Mutating a minibinder against the ribonuclease P protein component

The target is the ribonuclease P protein component from Halorhodospira: MSADERFPRGARLLRRREFEGVLRAPEWRTANRYFRVSARQNQCGRPRLGLAVPKRVLRLAIQRHRVKRIIRESFRVRQGGLPDHDFVVGVRGAVAEADNATLFSALEELWAHARGRPCDGS

The starting binder is: QPLSPESAVEIAFAMAQAAAEALEEAAENGEDDEDVDWLILQFYVTFLRFIEEMGAEGLYGPLASAFSFLFDFEAEDDEEDQ

Co-folded model of the target and the binder:
Amino acid sequence: MSADERFPRGARLLRRREFEGVLRAPEWRTANRYFRVSARQNQCGRPRLGLAVPKRVLRLAIQRHRVKRIIRESFRVRQGGLPDHDFVVGVRGAVAEADNATLFSALEELWAHARGRPCDGS
Amino acid sequence: QPLSPESAVEIAFAMAQAAAEALEEAAENGEDDEDVDWLILQFYVTFLRFIEEMGAEGLYGPLASAFSFLFDFEAEDDEEDQ
């Protein structure tokens, strides 16, 4: 297996405590029809991603795998323009009926909101 | 006081049951499933905060296991060829 670390585990995955920290005390949150995001500044020097994909809403593993892949790919493409925040992305039920282009557009809205955020703690 | 492994599992299971009951009640009231799932996630986060404040680190694993039944929290590896 090739060890391409373009999206390394540490950058992709929030550890449990970091995940909990973002959800417990987000500095900002936004949502649209398809996704929710909570986020807070980190001290890692790069944006990082965490996922919460509910099994009740997406009952088939293939549905959850699809959505996780779309979120990760969208984040990977846009991460260079995102602030050094930890992002937790939650999934809403409407994703099950949406095509990939719609989901990517919805994620772009979230990333655009993130890019407008200041990095100070006010 | 440190928690025994048995007590940690019991508490984590009770927390997961409380979350499941909230889900059932919300469904009976006709609430949107995604809003219920979001509430369950907030319960999870609240319980993690409680564990941290109480120093009950032995509960992290059991609680995560209980809530992993309701969510995929992590994706499979993102390793890609160049």

Every structure here is a computed model, and every statement about binding is a prediction drawn from such models rather than a measurement.

1. Do L23I, L70K and E76D together weaken predicted binding? Yes, they do, relative to the parent (the best design so far, here the starting binder). The mutations fall in the binder's first helix, third helix and tail loop. Neither design settles into a reliable position on the target, so contacts cannot explain the drop, and no single mutation can be blamed.

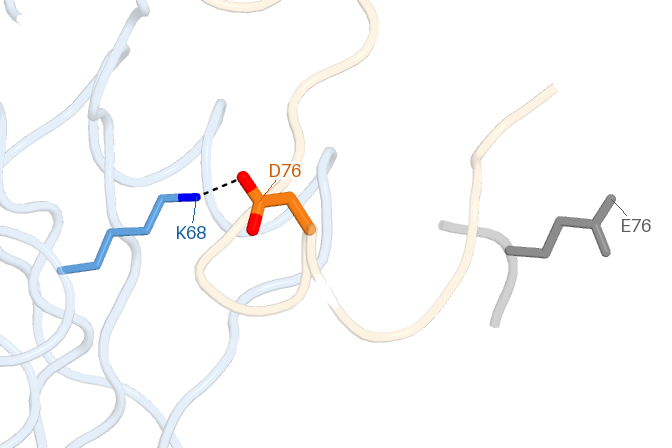
E76D near target K68, with the old binder laid onto the new pose; in the close-ups, old side chains are gray, new ones orange and target residues blue. These views use one predicted model apiece and draw its polar contacts as dashes; the description keeps to bonds found in a majority of the models.

2. What happens when the binder carries W38Q? Binding probably stays level. A large aromatic side chain in the second helix becomes a smaller polar one, but the binder's placement remains uncertain, so little can be learned about the position.

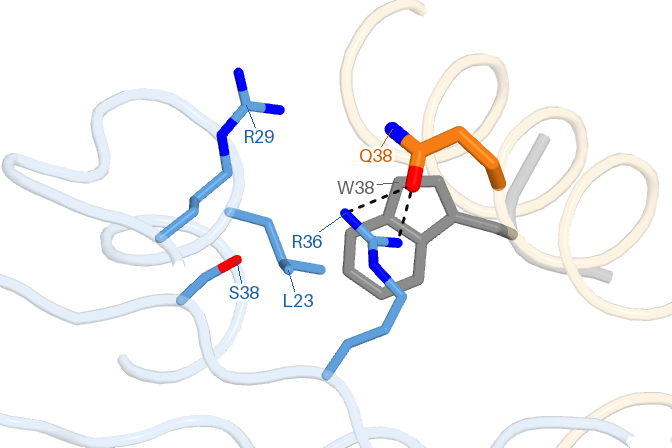
W38Q with target L23, R29, R36 and S38.

3. Where does the variant with L41Y and F71L land relative to the parent? Below it, by prediction. The second helix gains an aromatic ring and the binder's strand loses one. With no trustworthy complex for either design, the cause is unclear.

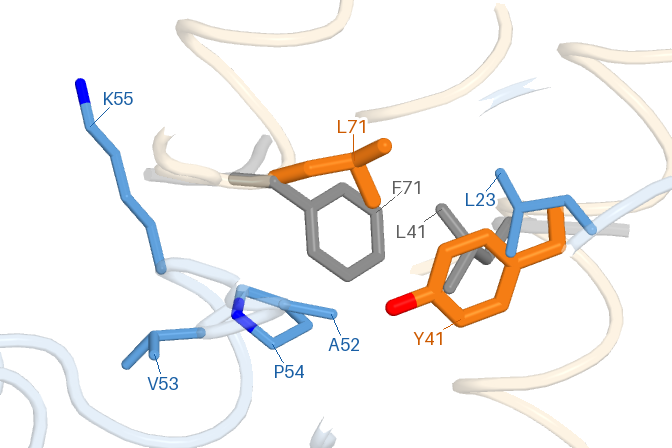
L41Y and F71L with target L23 and A52 through K55.

4. What is the verdict on A27E? It is predicted to be neutral. An acidic side chain in the first helix might be expected to suit so arginine-rich a target, but this one does not give the binder a well-defined place to sit.

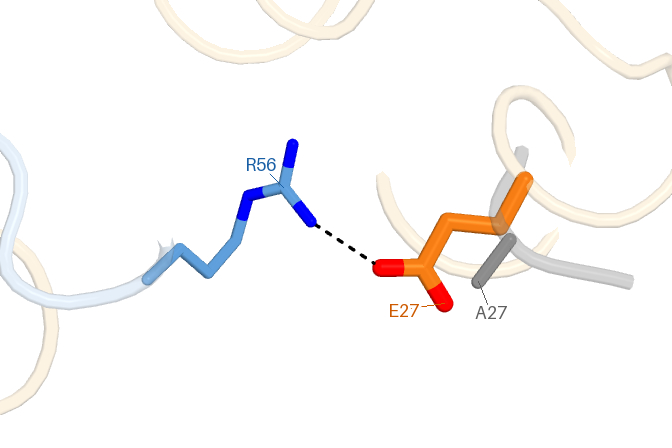
A27E with target R56.

5. Does the variant with Y60L, L70A and E80S bind more tightly or more loosely than the parent? More loosely, the prediction says. Two side chains in the third helix shrink and the tail loses a negative charge. The docking is again too uncertain to say which matters, and the starting binder remains the parent.

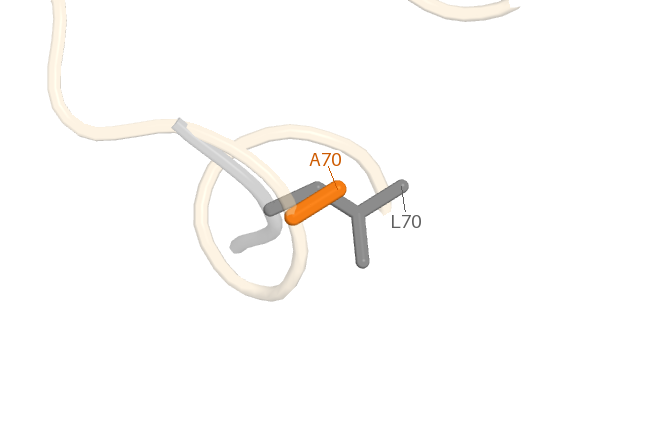
L70A, with no target residue close enough to draw.

6. Do L23A and R49D weaken binding? No, they are predicted to strengthen it, and the model now places the binder confidently. D49, in the binder's second helix, forms a salt bridge with R24 on a target helix, where the original arginine would presumably have been repelled. Binder A23, in the first helix, makes no lasting contact with the target. The charge reversal is an appealing explanation, but the smaller residue at 23 could also contribute. Both mutations pass into the new parent.

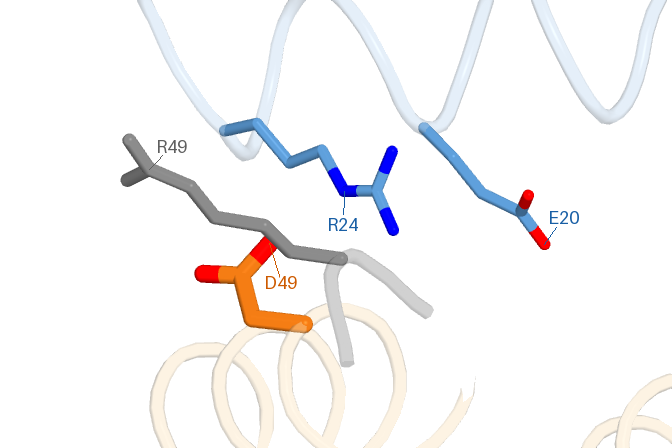
R49D with target E20 and R24.

7. What happens when the binder carries F71M and E74L? Binding probably deteriorates sharply, and the binder no longer docks reliably. Both positions lie in its strand. In the parent, F71 rests against A52, V53 and P54 of a target strand, while E74 makes a backbone hydrogen bond with target L51 and a salt bridge with target K68. The variant gives up both a flat ring and a well-placed charge, and either loss could undermine the pairing of the strands.

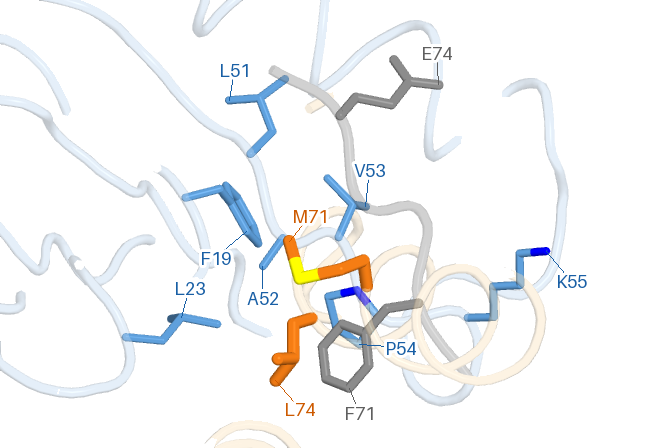
E74L and F71M, laid onto the earlier design's pose, with target F19, L23 and L51 through K55.

8. Where does the D72E variant land? On par with the parent, in the prediction. This strand residue keeps its backbone hydrogen bond with target V53 and its salt bridges with target R64 and K68. The salt bridge with target K55 gives way to simple contact. This basic patch appears to accept an acid of either length, and the parent keeps D72.

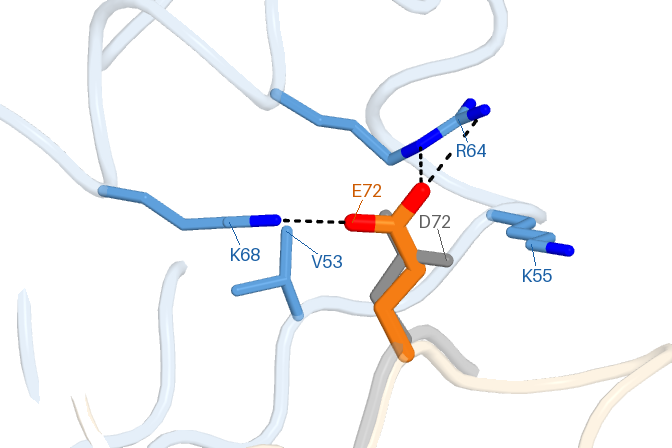
D72E with target V53, K55, R64 and K68.

9. What is the verdict on E34D? It is predicted to be highly beneficial. In the binder's second helix, E34 lies against target R36 and R92 and forms a salt bridge with R36; the shorter D34 bridges to R92 instead. Farther away, binder Y44 gains a hydrogen bond to target R16, and binder Y60 touches and hydrogen-bonds to target E20, while binder A64 loses touch with R16. The shorter acid may let the whole binder seat better, since the change of partner alone hardly explains so large a gain. This variant becomes the parent.

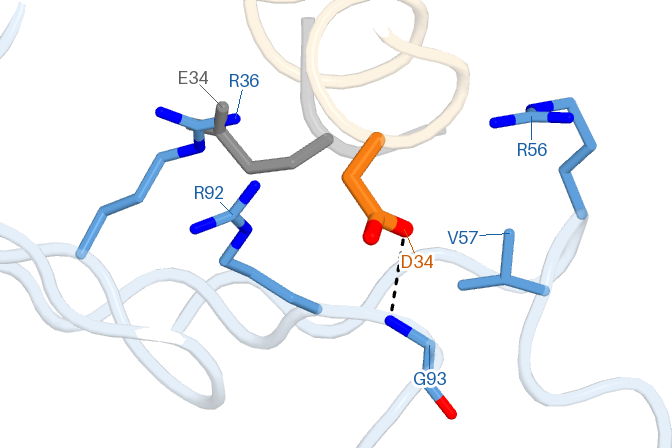
E34D with target R36, R56, V57, R92 and G93.

10. Does the variant with A27E, W38Q and A75F bind more tightly or more loosely? Much more tightly, according to the model. Binder position 27, previously without a regular partner, now lies against target R56 and forms a salt bridge with it. Q38 touches target R36, as the tryptophan did. Just past the binder's strand, A75 only grazes target L13 through R16, whereas F75 nestles against R15, R16 and F19. Elsewhere, binder D33 reaches target V57, D34 takes over from D35 in bridging to target R36, and Y44 meets target L23, though the tyrosine hydrogen bonds of the previous variant disappear. A new charge pair and a better-filled surface both plausibly help. A27E and W38Q were neutral alone, but in a binder that was not reliably docked, so F75 cannot be given the credit. All three are carried forward.

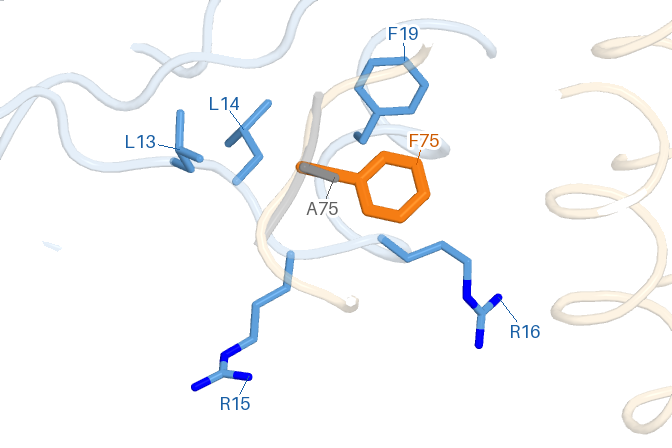
A75F with target L13, L14, R15, R16 and F19.

11. Does D33G weaken binding? No, predicted binding looks unaffected. In the binder's second helix, D33 makes a salt bridge and a backbone hydrogen bond with target R56 and leans on V57; glycine merely brushes V57. Binder D34 trades its salt bridge with target R36 for a hydrogen bond to the backbone of target G93, and binder E74 comes against target R72. These shifts may compensate, or binder E27 may already supply enough charge at R56. The parent keeps D33.

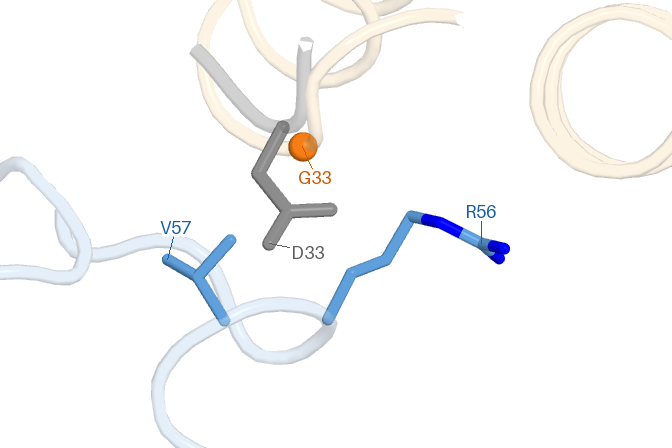
D33G with target R56 and V57.

12. What happens when the binder carries L48W? Binding probably deteriorates a great deal. Leucine and tryptophan at this second-helix position both lie against E20 and R24 of the target helix. Binder E52 loses its close contact with R24, while D49 gains one and D77 adds a backbone hydrogen bond to target R15. The bulky ring may crowd the meeting of the two helices, although these modest changes do not fully account for the drop.

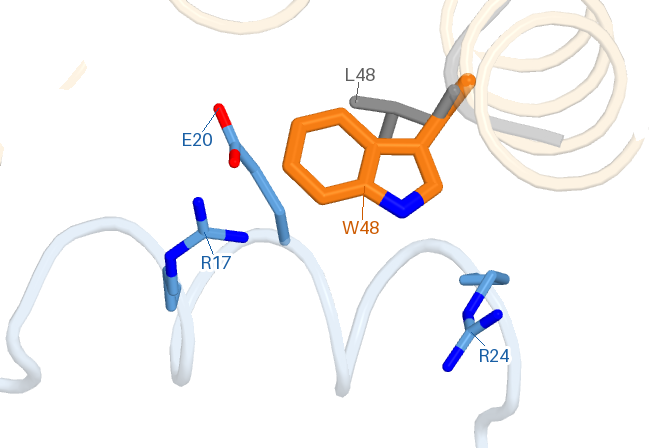
L48W with target R17, E20 and R24.

13. Where does the A23E variant land? Far below the parent, by prediction. Neither alanine nor glutamate at this first-helix position holds a contact with the target, so the effect seems indirect. Binder E27 no longer lies against target R56, and binder D33 loses both its salt bridge with R56 and its contact with V57. Binder L41 newly touches target L23. A longer, charged side chain one turn from E27 may disturb the way the binder's helices present their acids to this target loop.

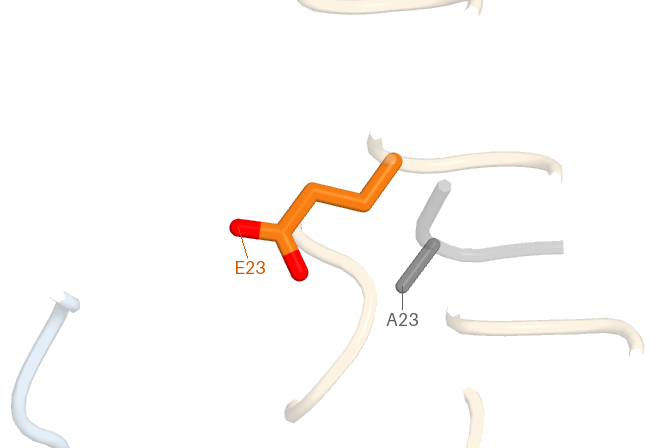
A23E, with the old binder laid onto the new pose and no target residue close enough to draw.

14. What is the verdict on Y60S? It is neutral in the model. The tyrosine, in the binder's third helix, rests against target R17, whereas serine forms a hydrogen bond with target R16. One contact seems to substitute for the other, which suggests that the ring is dispensable. The parent is unchanged.

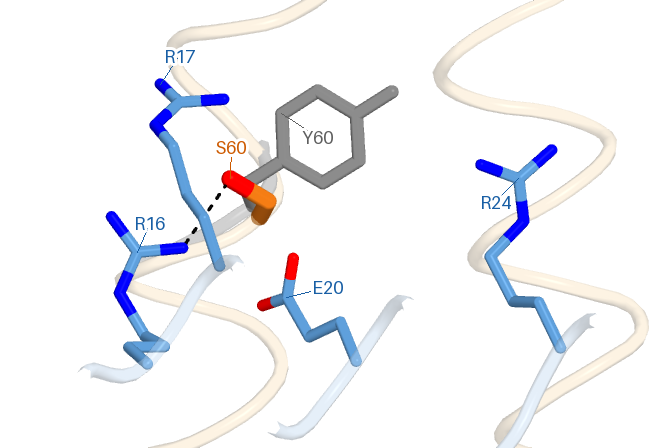
Y60S with target R16, R17, E20 and R24.

15. Does the variant with V45A, A64M and D77E bind more tightly or more loosely? Neither; it is expected to bind about as well. Trimming V45 in the second helix leaves only a light touch on target L23 and R24. In the third helix, M64 reaches target R16 and F19, where alanine only skims R16. Either acid at tail position 77 just grazes target R15. A loss and a gain may cancel, or all three changes may matter little. None is kept.

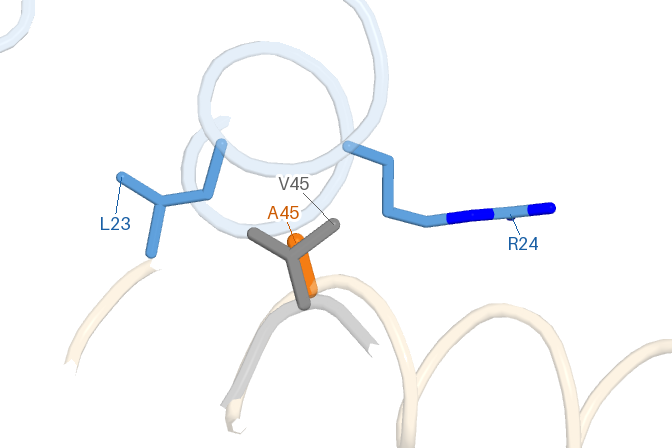
V45A with target L23 and R24.

16. Do F13D, A23E and A64M weaken predicted binding? Yes, severely. Binder position 13 stays off the target, but an aspartate replacing phenylalanine could destabilize the first helix or its packing. M64 lies against target R16. E23 comes just within reach of target R56, yet binder E27 loses its contact and salt bridge there. Binder D34 also exchanges its bridge with target R36 for a hydrogen bond to the G93 backbone. A23E causes a large drop by itself and could explain this one, leaving the other two mutations hard to judge.

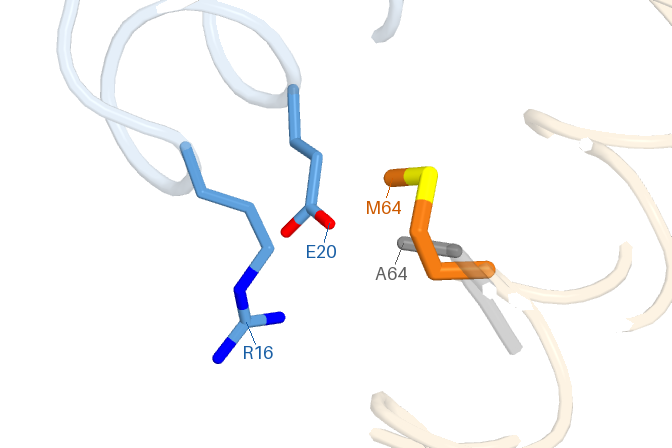
A64M with target R16 and E20.

17. What happens when the binder carries A23E and F69Q? Binding probably becomes much weaker. Position 69, in the binder's third helix, only brushes target K55 with either side chain, and E23 has no stable target partner. Once again binder E27 slips away from target R56, and D33 from V57. Every variant with E23 loosens the fit of E27 against R56, which points to that mutation, although F69Q may carry a cost of its own.

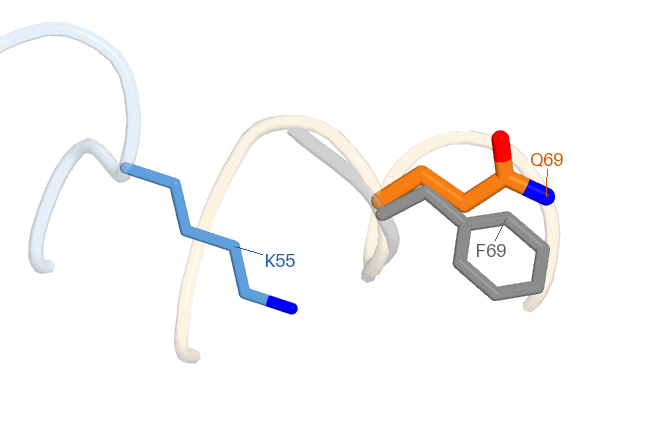
F69Q with target K55.

18. Where does V45A alone land relative to the parent? On par, the model predicts. The binder's alanine keeps only slight contact with target L23 and R24, where valine fits closely. That fit apparently adds little, and A64M and D77E are not needed to make up for its loss. The parent keeps V45.

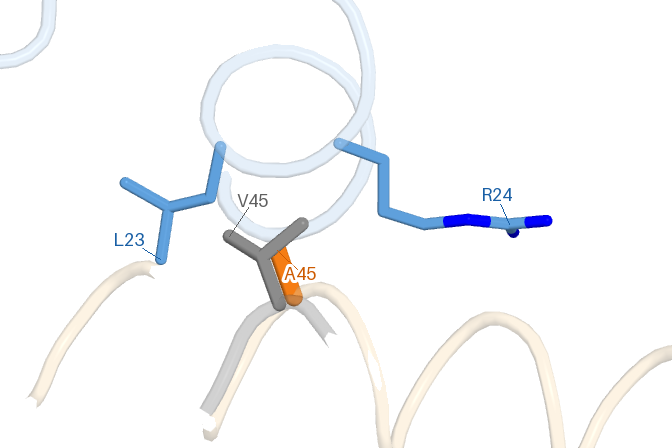
V45A with target L23 and R24.

The best design overall is variant 10, which carries L23A, A27E, E34D, W38Q, R49D and A75F. It has a confidently modeled interface and is predicted to bind far better than the starting binder.

Its sequence is: QPLSPESAVEIAFAMAQAAAEAAEEAEENGEDDDDVDQLILQFYVTFLDFIEEMGAEGLYGPLASAFSFLFDFEFEDDEEDQ

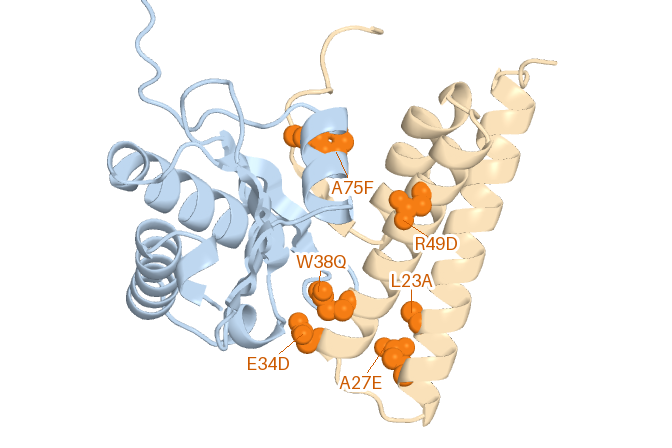
The whole final complex, with the target pale blue, the binder pale orange and side chains that differ from the start as orange spheres.

What does this target want from a binder? The predictions favor acidic side chains placed to meet its many basic ones. Binder E27, D33 and D37 surround target R56, though D33 can be spared. Binder D34 serves target R36 and R92, and aspartate does much better there than glutamate. Binder D49 and E52 meet target R24, and E57 meets R17.

The models also favor a binder strand that pairs with the target's, as part of a run of backbone hydrogen bonds from binder L70, D72, E74 and E76 to target K55, V53, L51 and L14. Along it, rings and acids alternate. Binder F71, F73 and F75 cover target A52 through P54, F19, R15 and R16, while binder D72 and E74 engage target R64, K68 and R72. Either acid suits position 72.

Against the target helix, the predictions favor leucine over tryptophan at binder position 48, and tolerate smaller residues at 45 and 60. They argue against giving up F71 and E74 together, and against adding negative charge indiscriminately: binder position 23 fares far better as alanine than as glutamate, even though it makes no steady contact with the target.